The target is a YCII-related domain-containing protein from Dothideomycetes: MLSSSLARSSAGRIFRAPPALSPSRSSGVNVVRPRSQVRSVTAATRTMATSTGKKLEWLAVIPDHEGAIQKRLEVRSKHLEGVMPLHAENKIVMGGAFFSHPPAEGETPPPMIGSALVVYAETKEEVMQILEKDIYNTSGVWDLSKIQIWPFKSAVRSDISATA

The starting design is a 70-residue minibinder: NERREKIEKEKKELLNEFAKKMDKFSDIRIKLFKAGISVDSEAIKAVMEAEDKYVEKFRKRMDKLNKLLQ

In silico complex, binder last:
Amino acid sequence: MLSSSLARSSAGRIFRAPPALSPSRSSGVNVVRPRSQVRSVTAATRTMATSTGKKLEWLAVIPDHEGAIQKRLEVRSKHLEGVMPLHAENKIVMGGAFFSHPPAEGETPPPMIGSALVVYAETKEEVMQILEKDIYNTSGVWDLSKIQIWPFKSAVRSDISATA
Amino acid sequence: NERREKIEKEKKELLNEFAKKMDKFSDIRIKLFKAGISVDSEAIKAVMEAEDKYVEKFRKRMDKLNKLLQ
């Protein structure tokens, strides 16, 4: 009875296509105007592109400042009130506290030491703007200087709060 | 030391009581949000005012205990 487990699979993958060559469309038909002289673009104006980029998830883990538990409790309901619209808009798609240890039965307050969130946004800068406006940051709960943040892709999610 | 331990225990009990009450305020705000109540409504304003008053009362109680530890 032999081995059954060996995960060794690497298929040839050289078939990553080379860059697809887009056909050049020089339809000499459409001379788009010769623009030998257009009013020069105003070089001093840099138009920030409207956000048409692709959104992705960002995993953010934000430790609290040491000793922040009292302040965290003081402002938690206001934090949740700010988060709920963002969740409804699909900007924060998961959020919660993490703990220094698994809470014991009956342990209150829970031993919260930070937050973990998944934010759906185009750029890290957009994520940071959302986090910076949060009352947990402005009231001194989160230590954003210690944030860990990565682009992220959820592969599975379960709903574990169905009963209440 | 026995006195200090007792005061530290009272602080933990106070923080526990506070955490439970703040959870209730959060639940009320979540219910109002799910019901579509505007954040500018009189209902949300009343909850905010009650919450702020409770937080101030808790701070005074905790400050008293901290002063006893100085």

The site combines a helical stretch of the target, from Gln70 to Ala88, with a loop at Thr108 to Pro110. Nonpolar Leu73, Leu80 and Met84 sit among charged neighbours such as Glu74, Lys78 and Glu81, and the binder lays two helices against this surface. All structures and outcomes here are computed rather than measured, so each verdict on binding is a prediction from a modelled interface. Every round makes mutations in the parent, the best binder so far, and is judged against it.

## Round 1: Val55 and Phe58

On the binder's second helix, Val55 rests against target Glu74 and Phe58 against target Gln70. What happens with serine in place of Val55 and glutamine in place of Phe58?

Computed binding goes down sharply, and the parent stays. The variant has no reliable placement on the target. Both mutations remove nonpolar surface, which may be useful even against polar side chains.

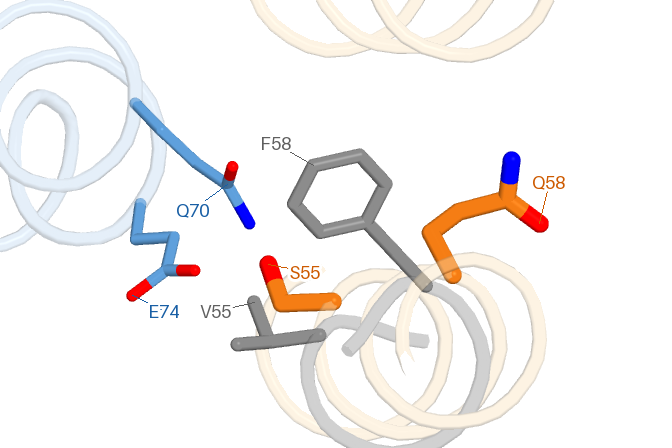
Serine in place of Val55 and glutamine in place of Phe58, with old side chains gray, new ones orange, and target Gln70 and Glu74 blue. Dashes in these pictures mark polar contacts in a single prediction; a bond that most other predictions lack is treated as absent in the text.

## Round 2: Ser26 and Glu51

Target Ser77 touches Ser26 of the binder's first helix and hydrogen-bonds to Glu51 of the second. How does the design fare with arginine in place of Ser26 and glutamine in place of Glu51?

The pair is predicted to destabilize the complex greatly. No dependable pose emerges. Arginine may be too bulky here, though the change at 51 could matter as much.

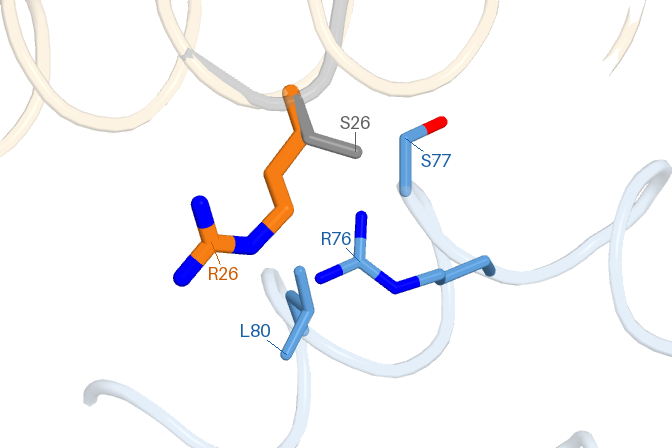
Arginine in place of Ser26, overlaid on the parent's pose, near target Arg76, Ser77 and Leu80.

## Round 3: Val39 and Asp52

Val39, in the binder's loop, grazes target Glu81, while Asp52 on the second helix forms a salt bridge with target Lys78. What about threonine in place of Val39 and histidine in place of Asp52?

Predicted binding is weaker. The pose is uncertain, but mostly neutral histidine is plausibly a poorer partner for lysine than aspartate is.

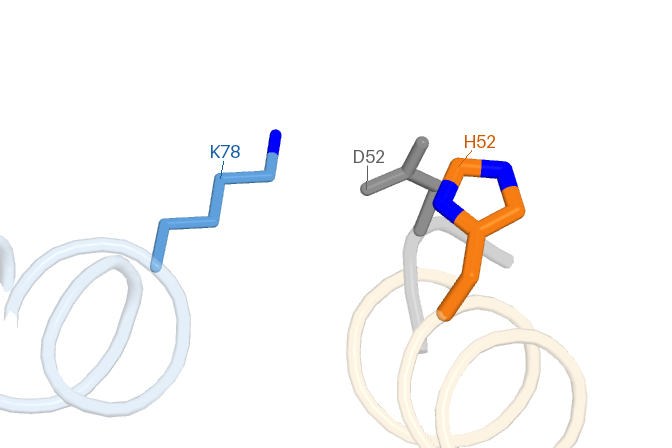
Histidine in place of Asp52, beside target Lys78.

## Round 4: Arg29 and Phe33

On the first helix, Arg29 lies against target Ser77 and pairs with target Glu81, and Phe33 covers target Met84 and Pro85. What follows from glutamine in place of Arg29 and leucine in place of Phe33?

Computed binding falls steeply. With no trustworthy pose, the lost charge and the lost aromatic ring cannot be told apart as causes.

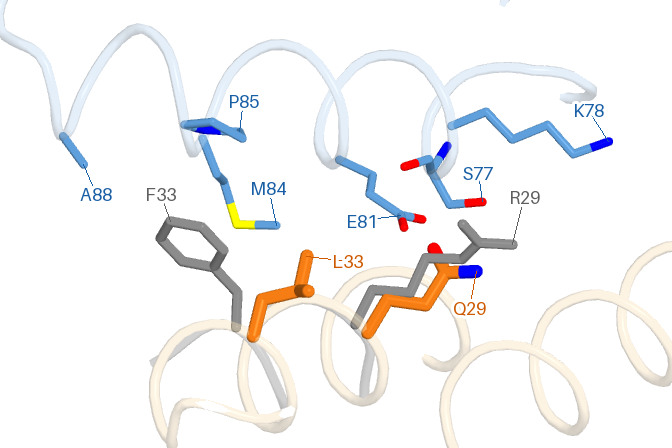
Glutamine in place of Arg29 and leucine in place of Phe33, overlaid on the parent's pose, near target Ser77, Glu81, Met84 and Pro85.

## Round 5: Ser26 and Ile44

Binder Ser26 sits against target Ser77, and Ile44 on the second helix just reaches target Glu81. What comes of glycine in place of Ser26 and tyrosine in place of Ile44?

Computed binding goes up, and this variant becomes the parent. Gly26 only brushes target Arg76 and Ser77, while Tyr44 settles against target Glu81. The ring may fill a gap and glycine may let the helices approach, but neither mutation is tested alone.

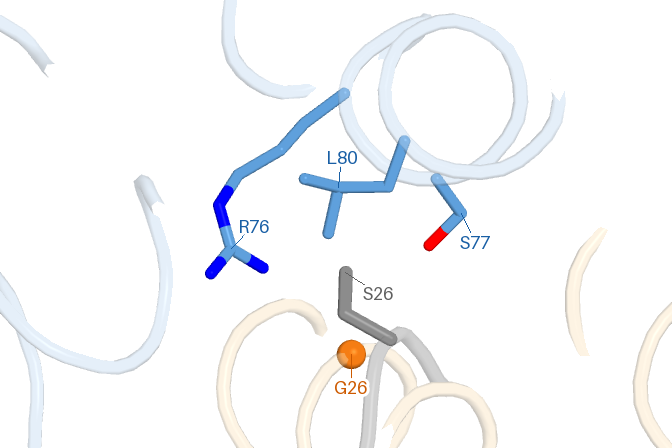
Glycine in place of Ser26, near target Arg76, Ser77 and Leu80.

## Round 6: Asn16 and Phe58

Asn16 on the first helix touches target Thr108 and hydrogen-bonds to its backbone, and Phe58 meets target Gln70. Where does tyrosine in place of both Asn16 and Phe58 lead?

It is predicted to destabilize the complex. No clear pose shows why, though a large ring may fit poorly beside the target's loop.

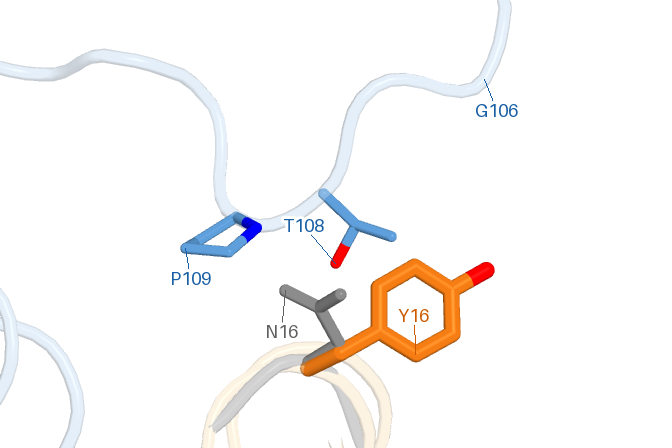
Tyrosine in place of Asn16, overlaid on the parent's pose, near target Gly106, Thr108 and Pro109.

## Round 7: Met22 and Glu51

Met22 on the first helix lightly touches target Leu73, Glu74, Arg76 and Ser77, and binder Glu51 hydrogen-bonds to that serine. What do asparagine in place of Met22 and methionine in place of Glu51 do?

Predicted binding is much weaker. The binder cannot be placed with confidence. Methionine is a poor hydrogen-bond partner, so losing the link to target Ser77 is one possible cause.

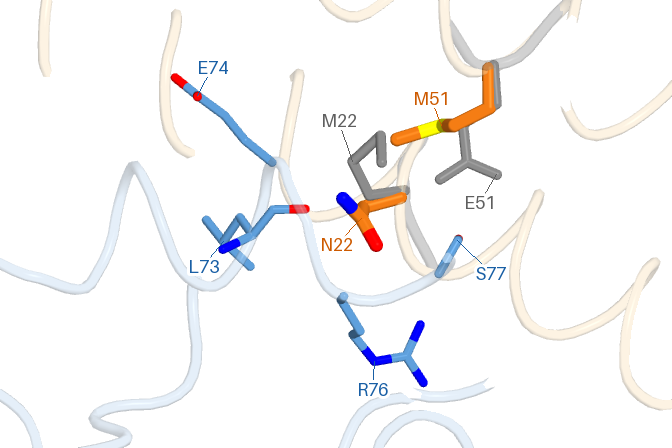
Asparagine in place of Met22 and methionine in place of Glu51, overlaid on the parent's pose, near target Leu73, Arg76 and Ser77.

## Round 8: Phe18 and Phe33

Phe18 on the first helix leans on target Leu73 and Glu74, and Phe33 on target Met84, Pro85 and Ala88. How about tyrosine in place of Phe18 and histidine in place of Phe33?

Computed binding drops a long way, leaving no credible pose. Both rings become more polar, perhaps without finding partners to repay the cost of shedding water.

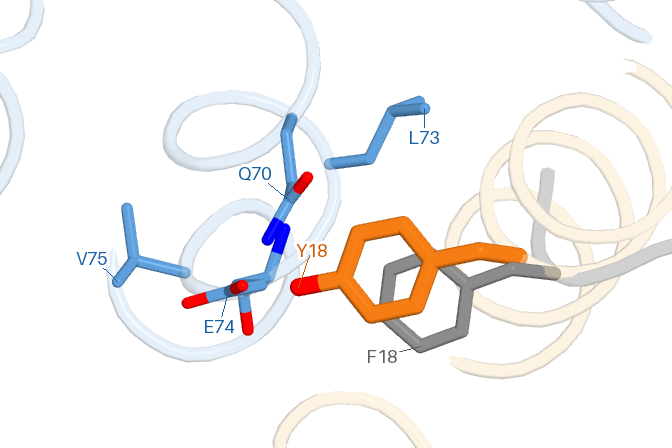
Tyrosine in place of Phe18, overlaid on the parent's pose, near target Gln70, Leu73 and Glu74.

## Round 9: Met22 and Glu51 again

Binder Met22 still skims the target around Leu73 and Arg76, and Glu51 still bonds to target Ser77. What if glutamine in place of Met22 accompanies methionine in place of Glu51?

These mutations are predicted to destabilize the complex severely, and the pose is unresolved. Methionine at 51, shared with round 7, is a suspect, but both rounds also put an amide at 22.

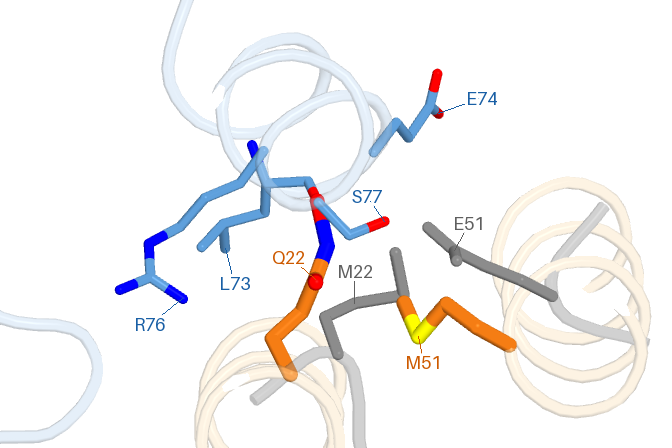
Glutamine in place of Met22 and methionine in place of Glu51, near target Leu73, Arg76 and Ser77.

## Round 10: Met22 and Asp23

Like Met22, its binder neighbour Asp23 makes glancing contact with target Arg76. What results from asparagine in place of Met22 and glutamate in place of Asp23?

Computed binding goes down. Asn22 hydrogen-bonds to target Arg76 and the backbone of target Leu73, Glu23 remains marginal, and binder Asn16 loses its bond to target Thr108. The new bonds may not repay burying a polar group where methionine was.

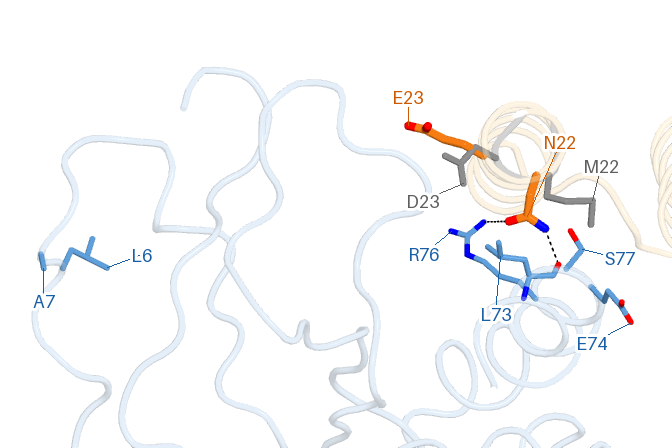
Asparagine in place of Met22 and glutamate in place of Asp23, near target Leu73 and Arg76.

## Round 11: Phe18 and Ala19

Binder Phe18 contacts target Leu73 and Glu74, and Ala19 nestles against target Leu73 and Pro109. How does the interface take tyrosine in place of Phe18 and valine in place of Ala19?

Predicted binding is far weaker, with no reliable pose. Tyrosine at 18 now features in two large losses, although branched valine could also crowd alanine's niche.

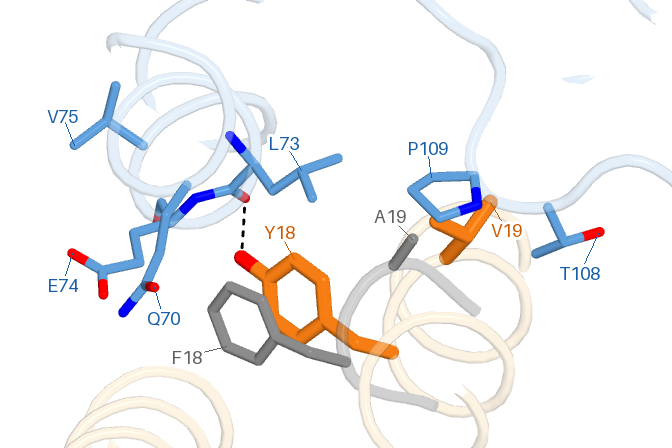
Tyrosine in place of Phe18 and valine in place of Ala19, near target Leu73, Glu74 and Pro109.

## Round 12: Lys20 and Phe58

Lys20 on the first helix lies along target Thr108, and Phe58 along target Gln70. What changes with serine in place of Lys20 and methionine in place of Phe58?

Computed binding holds about level, and the parent is kept. Ser20 scarcely reaches Thr108, and Met58 has no lasting target contact. Binder Met62 now meets target Gln70, which may compensate.

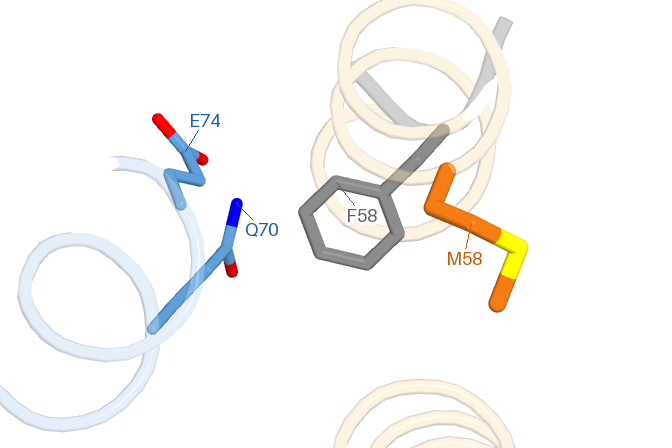
Methionine in place of Phe58, near target Gln70 and Glu74.

## Round 13: Asp27 and Phe33

Asp27 on the first helix has no consistent target contact, whereas Phe33 covers target Met84, Pro85 and Ala88. What do isoleucine in place of Asp27 and tyrosine in place of Phe33 bring?

Predicted binding is essentially unchanged, so neither is carried forward. Ile27 finds no steady partner either. Tyr33 hydrogen-bonds to the backbone of target Met84 and Ala88 but gives up packing against Pro85, possibly an even trade.

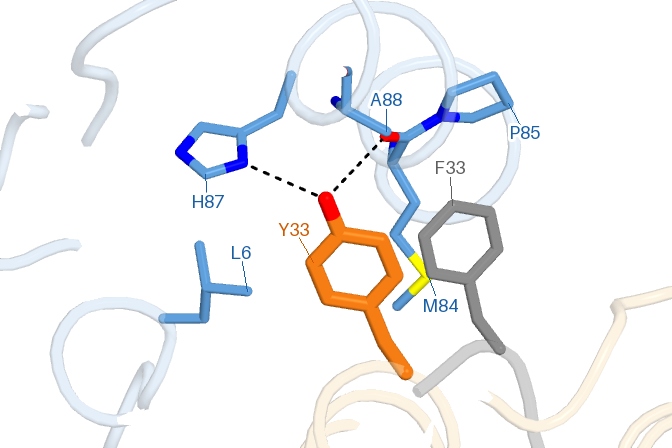
Tyrosine in place of Phe33, near target Met84, Pro85, His87 and Ala88.

## Round 14: Lys20 and Met22

Binder Lys20 touches target Thr108, and the light contacts of Met22 include target Leu73 and Glu74. What is the effect of arginine in place of Lys20 and glutamate in place of Met22?

Computed binding goes down heavily. There is no dependable pose, but a negative charge near the target's nonpolar Leu73 and acidic Glu74 seems a likelier cause than the conservative change at 20.

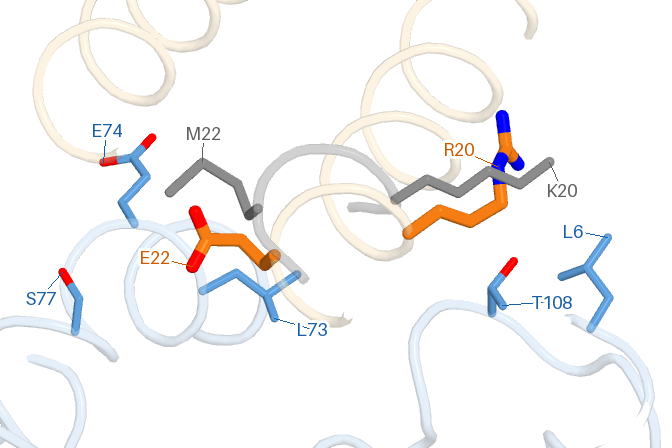
Arginine in place of Lys20 and glutamate in place of Met22, near target Leu73, Glu74 and Thr108.

## Round 15: Asp23 and Arg29

Binder Asp23 grazes target Arg76, while Arg29 bonds to the backbone of target Ser77 and forms a salt bridge with target Glu81. What happens with glutamate in place of Asp23 and glutamine in place of Arg29?

Predicted binding is much stronger, and this is the new parent. Glu23 still only grazes Arg76. Gln29 keeps the backbone bond, and both it and binder Ile30 now press against target Leu80. That packing may outweigh losing the salt bridge and the bond from binder Asn16 to target Thr108. Each mutation has already appeared in a losing pair, so context seems to matter.

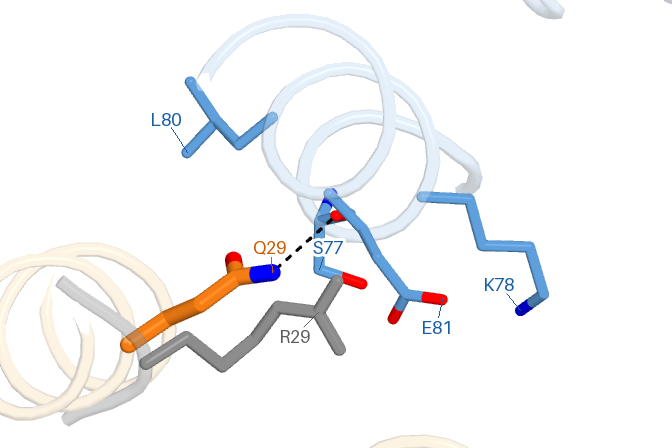
Glutamine in place of Arg29, near target Ser77, Leu80 and Glu81.

## Round 16: Phe18 and Phe33 again

In this parent, Phe18 touches target Leu73 and Glu74, and Phe33 touches target Leu80 and Met84. How do leucine in place of Phe18 and tyrosine in place of Phe33 fare?

They are predicted to stabilize the complex, and both are carried forward. Leu18 retains contact with Leu73. Tyr33 lies against target Met84, His87 and Ala88, hydrogen-bonding to His87 and the backbone of Ala88. Those bonds may help, but tyrosine brings no net gain in round 13, so leucine or the changed parent may share the credit.

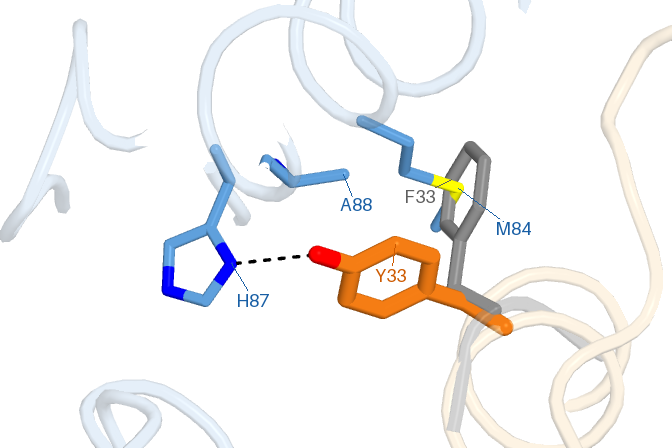
Tyrosine in place of Phe33, with the old binder overlaid on the new pose, near target Met84, His87 and Ala88.

## Round 17: Tyr44 and Phe58

Binder Tyr44 now spans target Glu81 and Met84, and Phe58 spans target Gln70 and Glu74. What about lysine in place of Tyr44 and leucine in place of Phe58?

Computed binding falls sharply. Lys44 keeps only Glu81, Leu58 has no stable target contact, and binder Gln29 loses its backbone bond to target Ser77 and its hold on Leu80. New contacts from binder Leu18 to target Glu74 and from Met62 to Gln70 apparently cannot replace two rings.

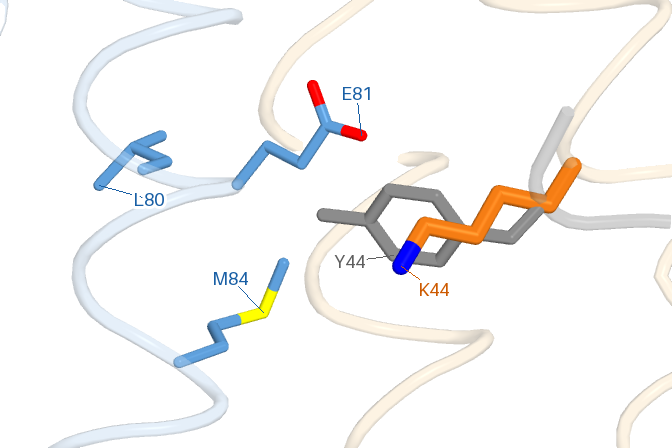
Lysine in place of Tyr44, near target Leu80, Glu81 and Met84.

## Round 18: Val39 and Tyr44

Binder Val39 sits against target Glu81, Met84 and Pro85, sharing the first two with Tyr44. What follows from isoleucine in place of Val39 and phenylalanine in place of Tyr44?

Predicted binding hardly moves, and the parent stays. Ile39 keeps Met84 and Pro85, and binder Arg59 loses its packing against target Glu74. Phe44 preserves tyrosine's contacts, suggesting that the ring matters more than the hydroxyl.

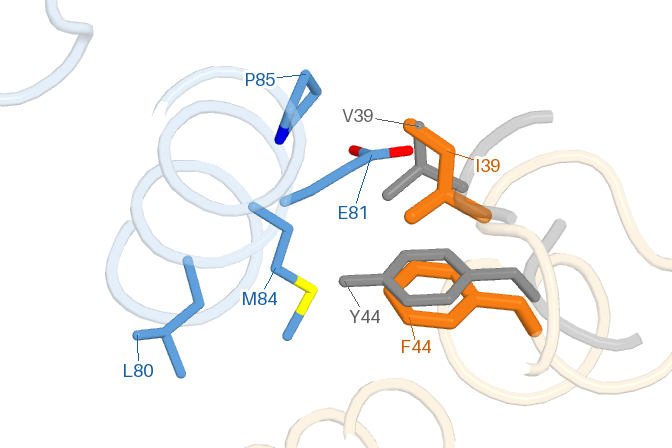
Isoleucine in place of Val39 and phenylalanine in place of Tyr44, near target Glu81, Met84 and Pro85.

## Round 19: Met48 and Arg59

On the second helix, Met48 lies across target Ser77, Lys78 and Glu81. Binder Arg59 forms a salt bridge with target Glu74 but sits near the like charge of target Lys71. What comes of serine in place of Met48 and tryptophan in place of Arg59?

The pair is predicted to destabilize the complex greatly. Ser48 makes no steady target contact, while Trp59 touches and hydrogen-bonds to Glu74. Relief from repulsion probably fails to offset the lost packing and salt bridge.

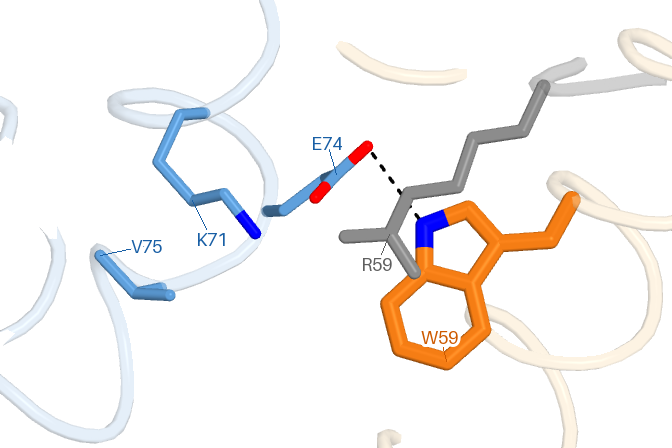
Tryptophan in place of Arg59, near target Lys71, Glu74 and Val75.

## What the target wants

The best design overall comes from round 16: NERREKIEKEKKELLNELAKKMEKFGDIQIKLYKAGISVDSEAYKAVMEAEDKYVEKFRKRMDKLNKLLQ

It carries Leu18, Glu23, Gly26, Gln29, Tyr33 and Tyr44. Its interface is modelled with confidence, and its predicted binding is far stronger than the starting design's.

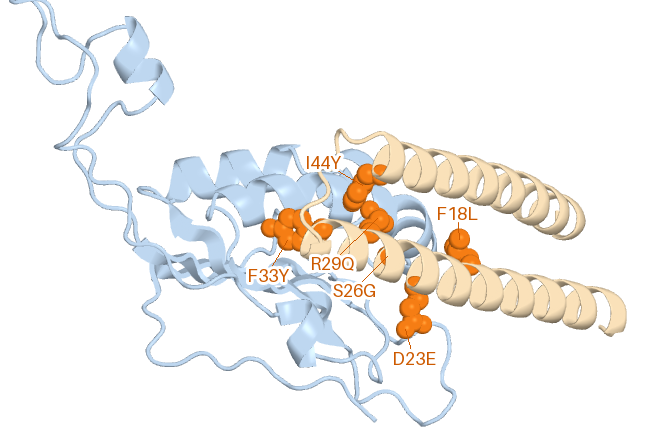
The whole final complex, with the target pale blue, the binder pale orange, and side chains that differ from the start as orange spheres.

On the binder's first helix, the predictions favor nonpolar Leu15, Leu18 and Ala19 around target Leu73 and Pro109, and a tiny residue at 26. They also favor glutamine at 29 against target Ser77 and Leu80, and an aromatic ring at 33 over target Met84, with tyrosine able to bond to target His87 and Ala88.

In the loop and second helix, they favor a branched nonpolar residue at 39, an aromatic ring at 44 and methionine at 48, together covering the target from Ser77 to Pro85. Binder Glu51, Asp52 and Arg59 remain as partners for target Ser77, Lys78 and Glu74 respectively, and Phe58 covers target Gln70, though methionine is tolerated there in one pairing.

The predictions disfavor variants with tyrosine at 18, polar residues at 22, arginine at 26, leucine or histidine at 33, lysine at 44, serine at 48, or no acid at 51 or 52. Because every mutation comes with a partner, each of these preferences remains an inference.